The target is a DinB-like domain-containing protein from Bacteroidota.

Target sequence: MDHATKAGIVAELISLLTQANAHVTFADACADLTAAQWNQRVPEAPYTIWQLAEHVRIAQWDIVEFSLGADHVSPDWPTGYWPADTATADEATWHQTLTQIQTNQQRFIDLLHAPDTDLLAPIPHGDGQTILREAMLLADHAAYHTGEIILLRRLLDAW

Starting minibinder: MKYSKDYEALKKMVKSMLKVADSPSEIQEVKEIFGEVVKKYKKEFEGLNLSDFEEKKIYSIINRAFVFRFQ

Computed backbone of the complex, before any changes:
């Protein structure tokens, strides 16, 4: 892939990861909440807003670590990708979830910008996954759960 | 990184089974089969040279198949 083509694709991937293209960003969906709101159980939903955000953090962290290094061990699916059903977040835990999402997003963006990154080459320690596939998965997964967070906020009269 | 011969053989077996698994329940079956192989031959009969780290790496391959295919 030539440099100009890679730069164009990377710009689109970063836009998909960071911008409100077809919907609000994950960060905006999580903005201006109280602890009562991010811990509130909605009767029809299997998880709280914080539990969803923490799930996004774990899945993102897993994808980023896998993309960066051969020694990463993925959690047990599905239980290792979710907090406990009864778990809640205090103020520090909530902000740490959001901060880690931001940090890991930036770690992946840095990988996309690295001169040696080949978007289409299979990751050597993977099973056919490419950096392009992982970038799209990060965006796709975050978008899905952003929609769920917005729905929960509407049900809580908090959007 | 240097991995044992048993790790490479089990990894190959697991990847072959995952190629034909078309559903979350079939991937779960692969995971359960690998767990029984480890239980029987590593822990009960000491016939398998597989470190705890190597075991975790193969579980990671299986768990990632769920994530990669059936998010």
């Amino acid at each position: 892939m030539d440099h100009a083509t890679k730069a164009g694709i990377v710009a689109e991937l970063i836009s998909l990861l960071t911008q409100a293209n077809a919907h609000v960003t994950f960060a905006d969906a999580c903005a201006d909440l109280t602890a009562a709101q991010w811990n509130q159980r909605v009767p029809e939903a299997p998880y709280t807003i914080w539990q969803l955000a923490e799930h996004v953090r774990i899945a993102q962290w897993d994808i980023v670590e896998f993309s960066l290094g051969a020694d990463h061990v993925s959690p047990d699916w599905p239980t290792g990708y979710w907090p406990a059903d009864t778990a809640t977040a205090d103020e520090a835990t909530w902000h740490q979830t959001l901060t880690q999402i931001q940090t890991n997003q930036q770690r992946f963006i840095d990988l996309l910008h690295a001169p040696d990154t080949d978007l289409l080459a299979p990751i050597p320690h993977g099973d056919g996954q490419t950096i392009l596939r992982e970038a799209m998965l990060l965006a796709d997964h975050a978008a899905y759960h952003t929609g769920e967070i917005i729905l929960l906020r509407r049900l809580l009269d908090a959007w | 990184m240097k991995y044992s011969k048993d790790y490479e053989a089990l990894k190959k077996m697991v990847k072959s089974m995952l190629k034909v698994a078309d559903s979350p329940s079939e991937i779960q079956e692969v995971k359960e089969i690998f767990g029984e192989v480890v239980k029987k031959y590593k822990k009960e009969f000491e016939g398998l040279n597989l470190s705890d780290f190597e075991e975790k790496k193969i579980y990671s391959i299986i768990n990632r198949a769920f994530v990669f295919r059936f998010q």

All structures and changes in binding described here were predicted by computation, and none was measured.

The first variant combined Ile61Lys and Asn63Tyr in the binder's third helix, and the modelled interaction got weaker. Neither it nor the starting design could be placed reliably on the target, so no contacts could explain the difference.

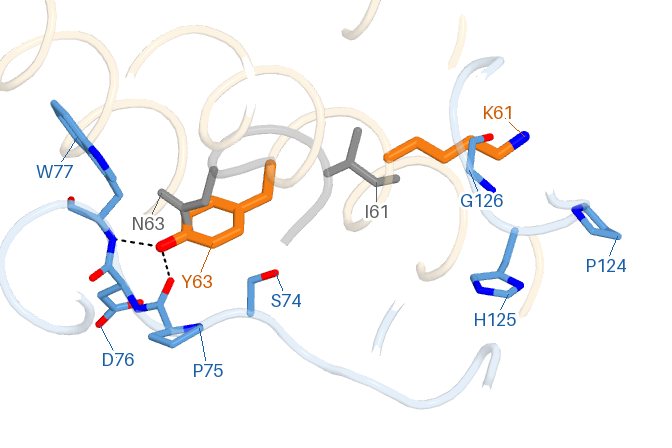
Ile61Lys and Asn63Tyr near target Ser74 to Trp77 and Pro124 to Gly126, with old side chains gray, new ones orange and target residues blue. Dashes in these pictures mark polar contacts in a single prediction; the text counts only contacts that most of the models share.

Asn63Leu and Arg64Leu in the same helix, with Gln71Tyr at the C-terminus, also weakened the modelled interaction. Making these polar positions more hydrophobic produced no well-defined complex, and the starting design remained the running best.

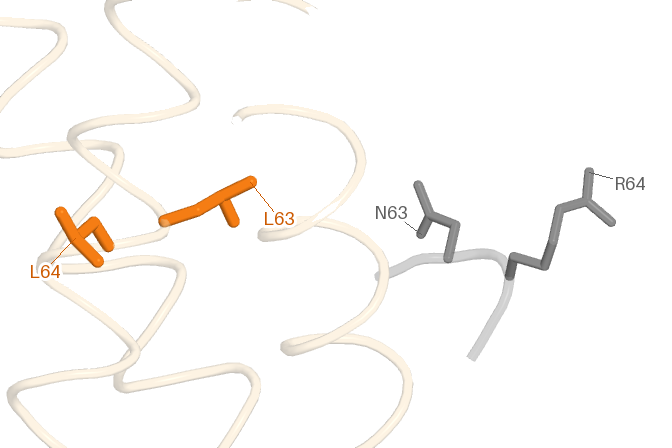
Asn63Leu and Arg64Leu, with the old binder superposed on the new pose and no target residue near enough to draw.

Gln71Gly alone made the modelled interaction much stronger and was carried forward. The binder now took a definite position, with the backbone of Gly71 hydrogen-bonded to target His55, His141 and His145. Removing the side chain probably made it easier for the end of the main chain to approach these histidines.

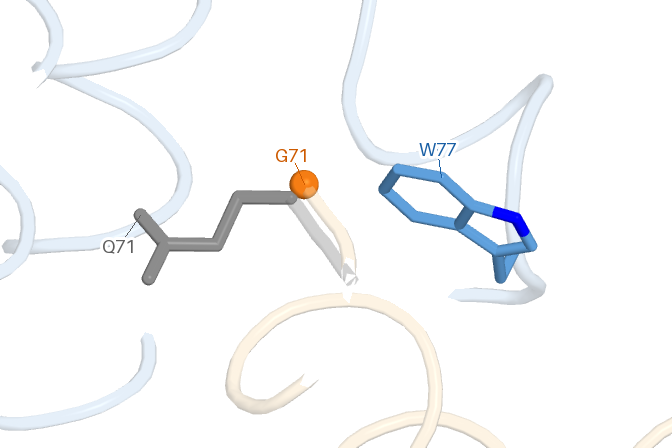
Gln71Gly near target Trp77, with the old binder superposed on the new pose.

With Met1Ile, Phe66Tyr and Phe68Tyr added, the modelled interaction became much weaker, and the placement was uncertain again. Binder Met1 had only grazed target Ala70 and Asp71. In the third helix, binder Phe66 had rested on target Trp77, and Phe68 on target Ala59, Ile63, Leu137 and His141. A hydroxyl could be costly to bury in that largely nonpolar patch, although Phe68Tyr was never tested alone.

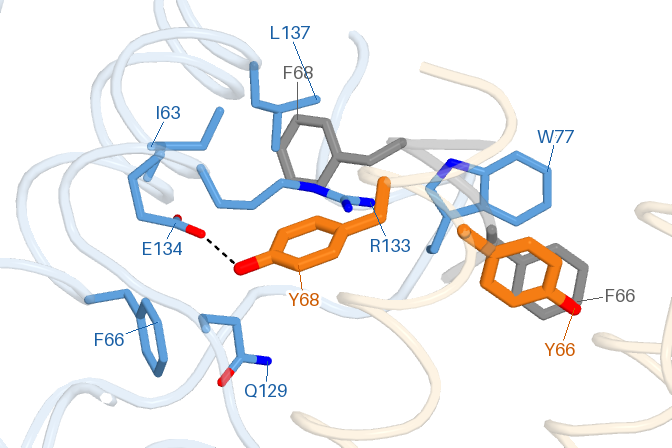
Binder changes Phe66Tyr and Phe68Tyr, with target Ile63, Phe66, Trp77, Glu134 and Leu137.

Asp22Lys and Phe66Leu together strengthened the modelled interaction and entered the running best. Binder position 22, in a loop, had no lasting contact with either side chain, while Leu66 kept the packing on target Trp77. The Gly71 backbone traded the target histidines for Trp77 and Trp82. Leucine may have fitted the indole better, but the charge reversal could also have helped against this acidic target.

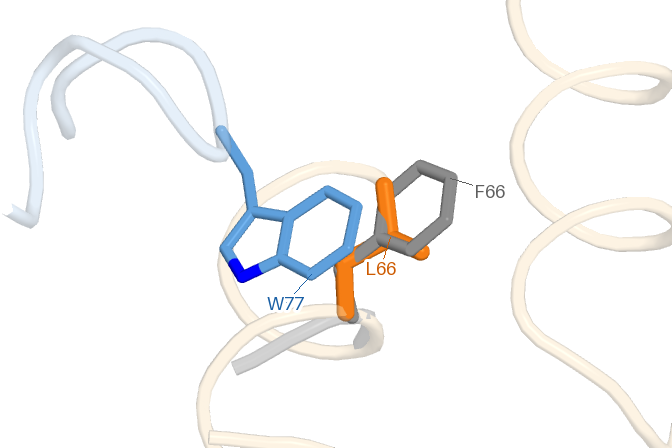
Phe66Leu beside target Trp77.

The next variant carried Met1Phe, Lys2Glu and Glu46Pro, and its modelled interaction was stronger, so all three were kept. Where Met1 had lain against target Ala70, Phe1 also reached His125. Binder Tyr3 gained packing on that histidine, and Gly71 returned to target His55 and His141. Loop positions 2 and 46 made no persistent contact before or after, which makes the new aromatic ring the likeliest contributor, though an unproven one.

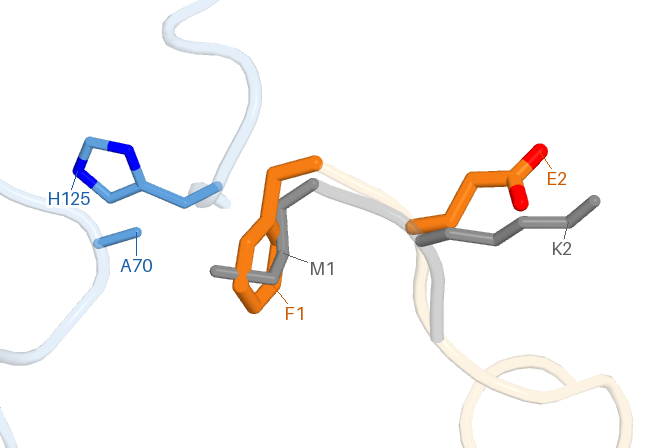
Met1Phe and Lys2Glu, with target Ala70 and His125.

Asn63Thr with Leu66Phe left the modelled interaction much weaker. Binder Asn63 had lain along target Pro75, Asp76 and Trp77, hydrogen-bonding to the backbone of Pro75 and Trp77, and the variant had no dependable placement. A shorter, branched threonine would struggle to reproduce those amide bonds. Phenylalanine at binder position 66 had allowed a defined complex earlier, so suspicion fell mainly on the threonine.

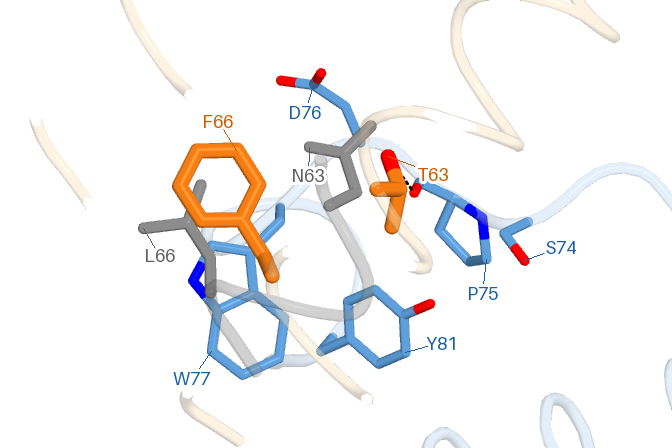
Asn63Thr and Leu66Phe, with target Ser74 to Trp77 and Tyr81.

Pairing Lys15Ala with Ile61His weakened the modelled interaction sharply. Binder Lys15, in the first helix, had packed against target Asp127 and hydrogen-bonded to its backbone, whereas alanine hardly reached it. His61 kept the isoleucine's contact with Asp127 and added target Gly126. The lost bond, the more polar residue at 61, or both may have outweighed that addition.

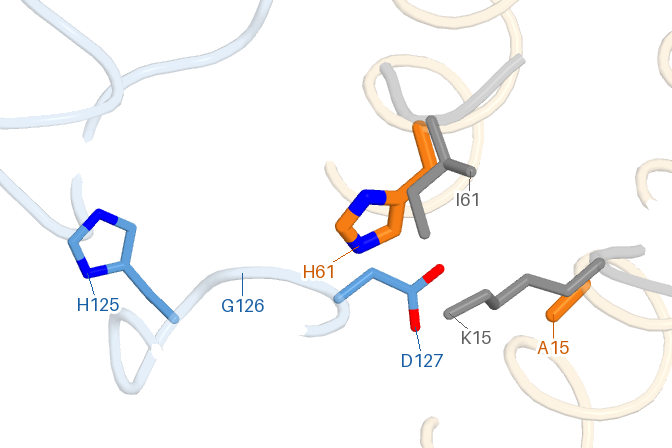
Lys15Ala and Ile61His beside target His125, Gly126 and Asp127.

Gly71His, made alone, gave a much weaker modelled interaction. The running best had its terminal backbone bonded to target His55, His141 and His145, but this variant could not be positioned with confidence. A bulky ring probably crowded the space that the main chain needed.

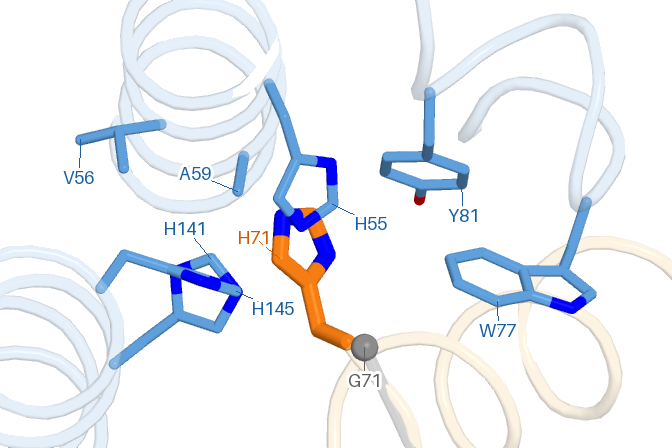
Gly71His superposed on the earlier pose, among target His55, Trp77, Tyr81, His141 and His145.

After Ser25Glu the modelled interaction was essentially unchanged, and the change was not retained. Neither side chain at this second-helix position engaged the target consistently. Elsewhere, binder Pro24 and Gln28 gained packing on target Trp77, and Gly71 bonded to Trp77 while releasing His141 and His145, a rearrangement with no evident net benefit.

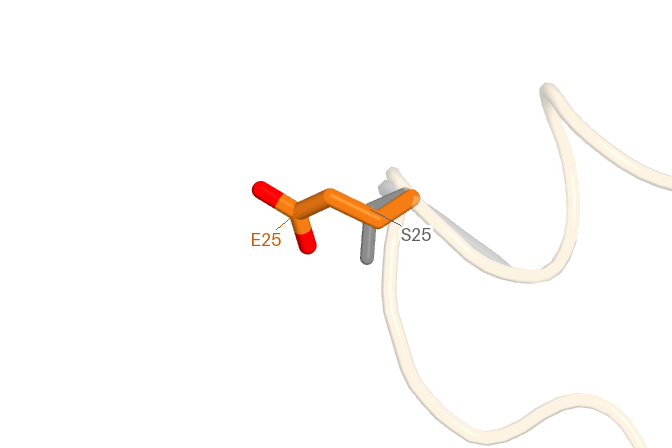
Ser25Glu, with no target residue close enough to show.

Ser60Asn, in the third helix, made the modelled interaction much weaker. Serine had sat against target Ser74 and hydrogen-bonded to its backbone. Asparagine kept that bond and added one to the backbone of target His72, but binder Phe53 lost its packing on target Val73, Arg64 lost its packing on Ser74, and Gly71 let go of His141. The larger side chain seems to have shifted the helix, at a cost that new contacts with target Trp77 did not repay.

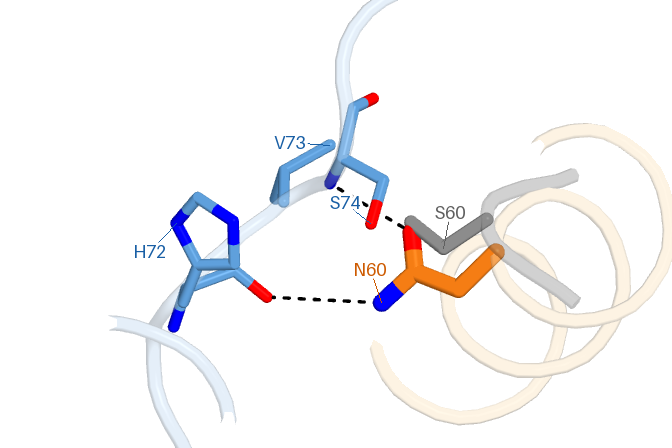
Ser60Asn against target His72, Val73 and Ser74.

Arg64Met and Leu66Lys together caused a large weakening of the modelled interaction and left the binding mode unresolved. Binder Arg64 had formed salt bridges with target Asp62 and Glu134 while leaning on target Phe66 and Ser74. Methionine could not supply that charge, and lysine put a charge where Leu66 had covered target Trp77. Either could have done the damage.

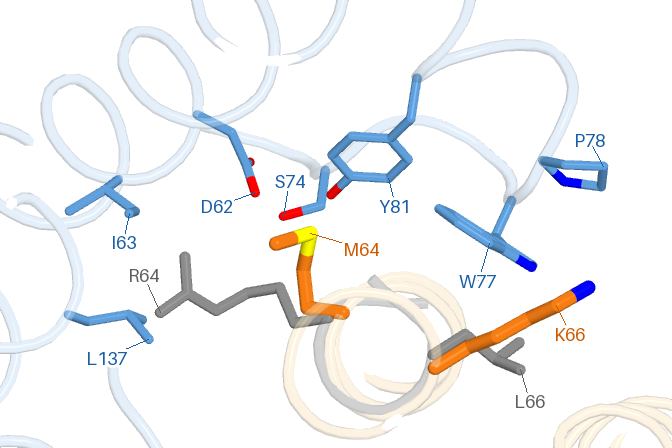
Arg64Met and Leu66Lys superposed on the earlier pose, with target Asp62, Ser74, Trp77 and Tyr81.

Restoring two starting residues, through Leu66Phe and Gly71Gln, made the modelled interaction much weaker. Binder Phe66 still met target Trp77, but Gln71 only brushed target His55, Tyr81 and His141, without glycine's backbone bonds. At the other end of the binder, Phe1 lost its packing and Tyr3 its bond to target His125. Gains elsewhere, including a salt bridge from Lys15 to target Asp127, apparently did not compensate for loosening both termini.

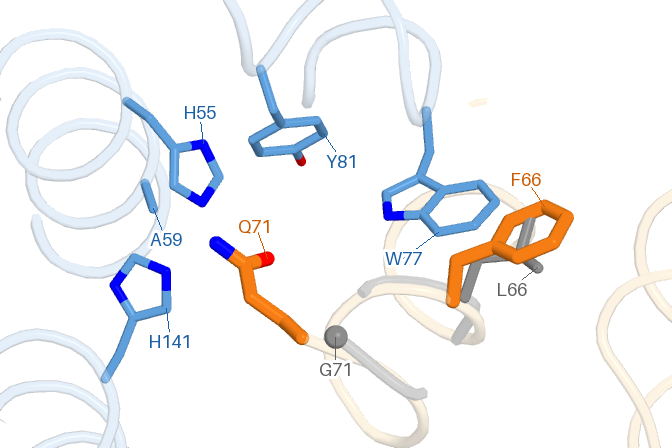
Leu66Phe and Gly71Gln near target His55, Trp77, Tyr81 and His141, with the old binder superposed on the new pose.

With Phe1Leu and Phe53Asn, the modelled interaction again weakened greatly. Leu1 still touched target Ala70 and His125 and added Pro124, but binder Tyr3 lost its hold on His125, and Gly71 its bond to target His141. In the third helix, Phe53 had covered target Asp71 and Val73, where asparagine made no stable contact. Losing that hydrophobic cover plausibly mattered, though the two changes were not separated.

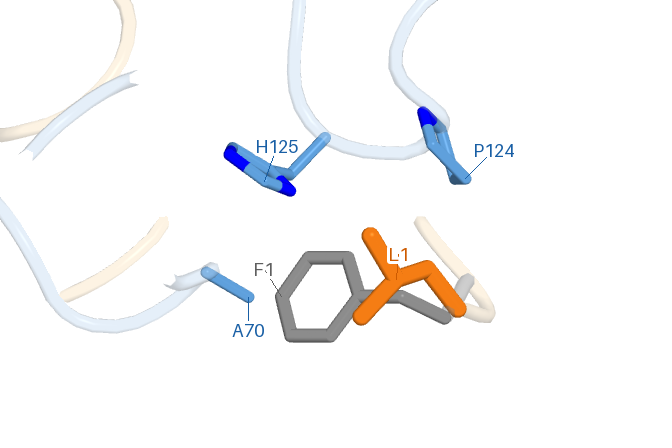
Phe1Leu with target Ala70, Pro124 and His125.

Phe1Ser on its own weakened the modelled interaction. Serine gave up the ring's packing on target Ala70 and His125, and binder Tyr3 lost its hydrogen bond to the His125 backbone. This suggested that a large first residue both contributed contact and steadied the neighbouring loop.

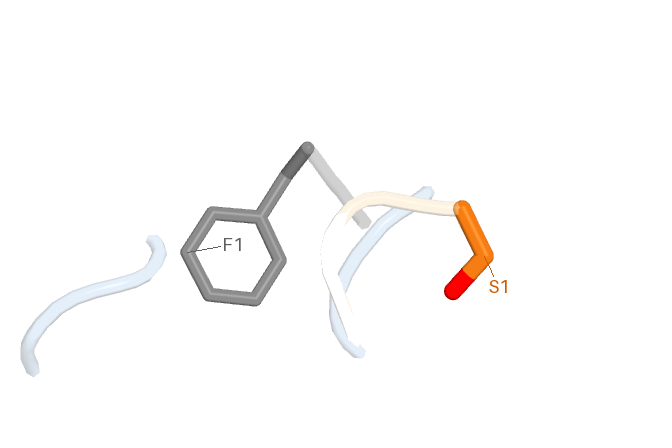
Phe1Ser, with the old binder superposed on the new pose and no target residue within drawing range.

Val67Met, in the third helix, also gave a weaker modelled interaction. Methionine kept valine's contacts with target Trp77 and Tyr81 and extended to His55 and His141. However, binder Phe68 came away from target Ala59 and His141, and Gly71 lost its bond to His141. The longer side chain appeared to compete with its own neighbours.

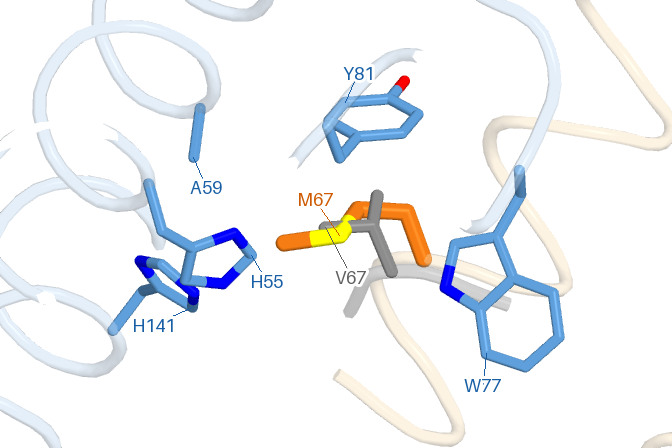
Val67Met among target His55, Ala59, Trp77, Tyr81 and His141.

A variant with Lys15His, Gln28Ser and Phe68His had a much weaker modelled interaction and no trustworthy placement. Binder Gln28 had only skimmed target Trp77 and Pro78, so the other changes were likelier causes. Histidine lacks the reach that Lys15 had used to bond to target Asp127, and it is a polar substitute for Phe68 against target Ile63 and Leu137.

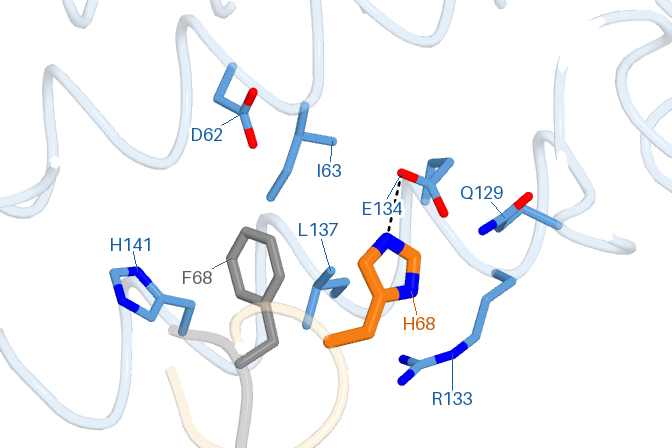
Phe68His with target Asp62, Ile63, Glu134, Leu137 and His141.

Tyr41Met, Val67Leu and Gly71Gln left the modelled interaction about as strong as before, and the running best stood. Binder position 41 stayed out of the interface. Leu67 added target Ala59 to valine's contacts, while Phe68 lost Ala59 and His141, and binder Pro24 and Phe70 gained packing on target Trp77. This time Gln71 hydrogen-bonded to target His141 and His145 and, through its backbone, to Trp82. Glutamine could therefore be accommodated, perhaps because Leu67 altered how the end of the helix sat.

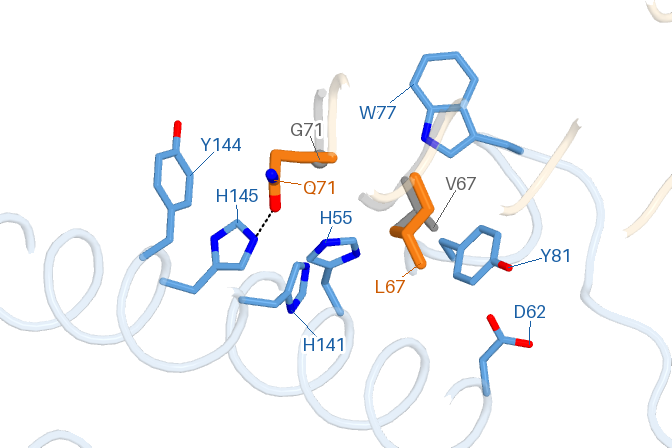
Val67Leu and Gly71Gln, with target His55, Trp77, Tyr81, His141, Tyr144 and His145.

Phe1Met, Lys15Arg and Leu66Phe together weakened the modelled interaction. Met1 made only glancing contact with target Asp71, and binder Tyr3 disengaged from target His125. Arg15 stayed against target Asp127 but lacked lysine's hydrogen bond to its backbone, while binder Phe66 remained on target Trp77. The contacts pointed to positions 1 and 15 without isolating either.

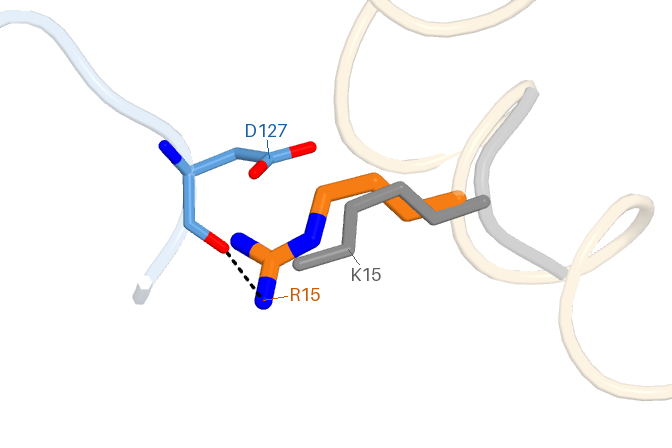
Lys15Arg beside target Asp127.

The best design overall thus carried Met1Phe, Lys2Glu, Asp22Lys, Glu46Pro, Phe66Leu and Gln71Gly. Its interface was confidently predicted, and its modelled interaction was much stronger than that of the starting design.

Final sequence: FEYSKDYEALKKMVKSMLKVAKSPSEIQEVKEIFGEVVKKYKKEFPGLNLSDFEEKKIYSIINRALVFRFG

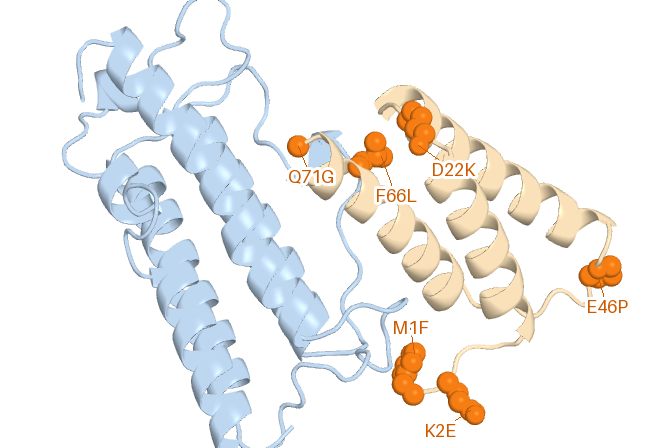
The whole final complex, with the target pale blue, the binder pale orange and side chains that differ from the start as orange spheres.

For this target, the predictions favored a binder whose third helix carried most of the interface. Its polar positions were a small Ser60 and an Asn63 amide for the target backbone from Ser74 to Trp77, and a positive Arg64 for target Asp62 and Glu134. Its hydrophobic positions were Phe53 on target Val73, Ile61 against Asp127, Leu66 on Trp77, a compact Val67 on Trp77 and Tyr81, and Phe68 in the patch around Ile63 and Leu137. Outside that helix, they favored an aromatic Phe1 with Tyr3 at target His125, Lys15 reaching target Asp127, and a terminal glycine offering its backbone to target His55, His141 and His145.

Single changes supported the preferences at binder positions 1, 60, 67 and 71, while the rest were inferred from contacts and combined changes. The predictions argued against serine at 1, asparagine at 60, methionine at 67 and histidine at 71, where glutamine matched glycine only alongside other changes. More tentatively, they disfavored removing the charge at 64 or adding polarity at the hydrophobic positions. A larger side chain that gained contacts of its own was generally a poor trade when it displaced those of its neighbours.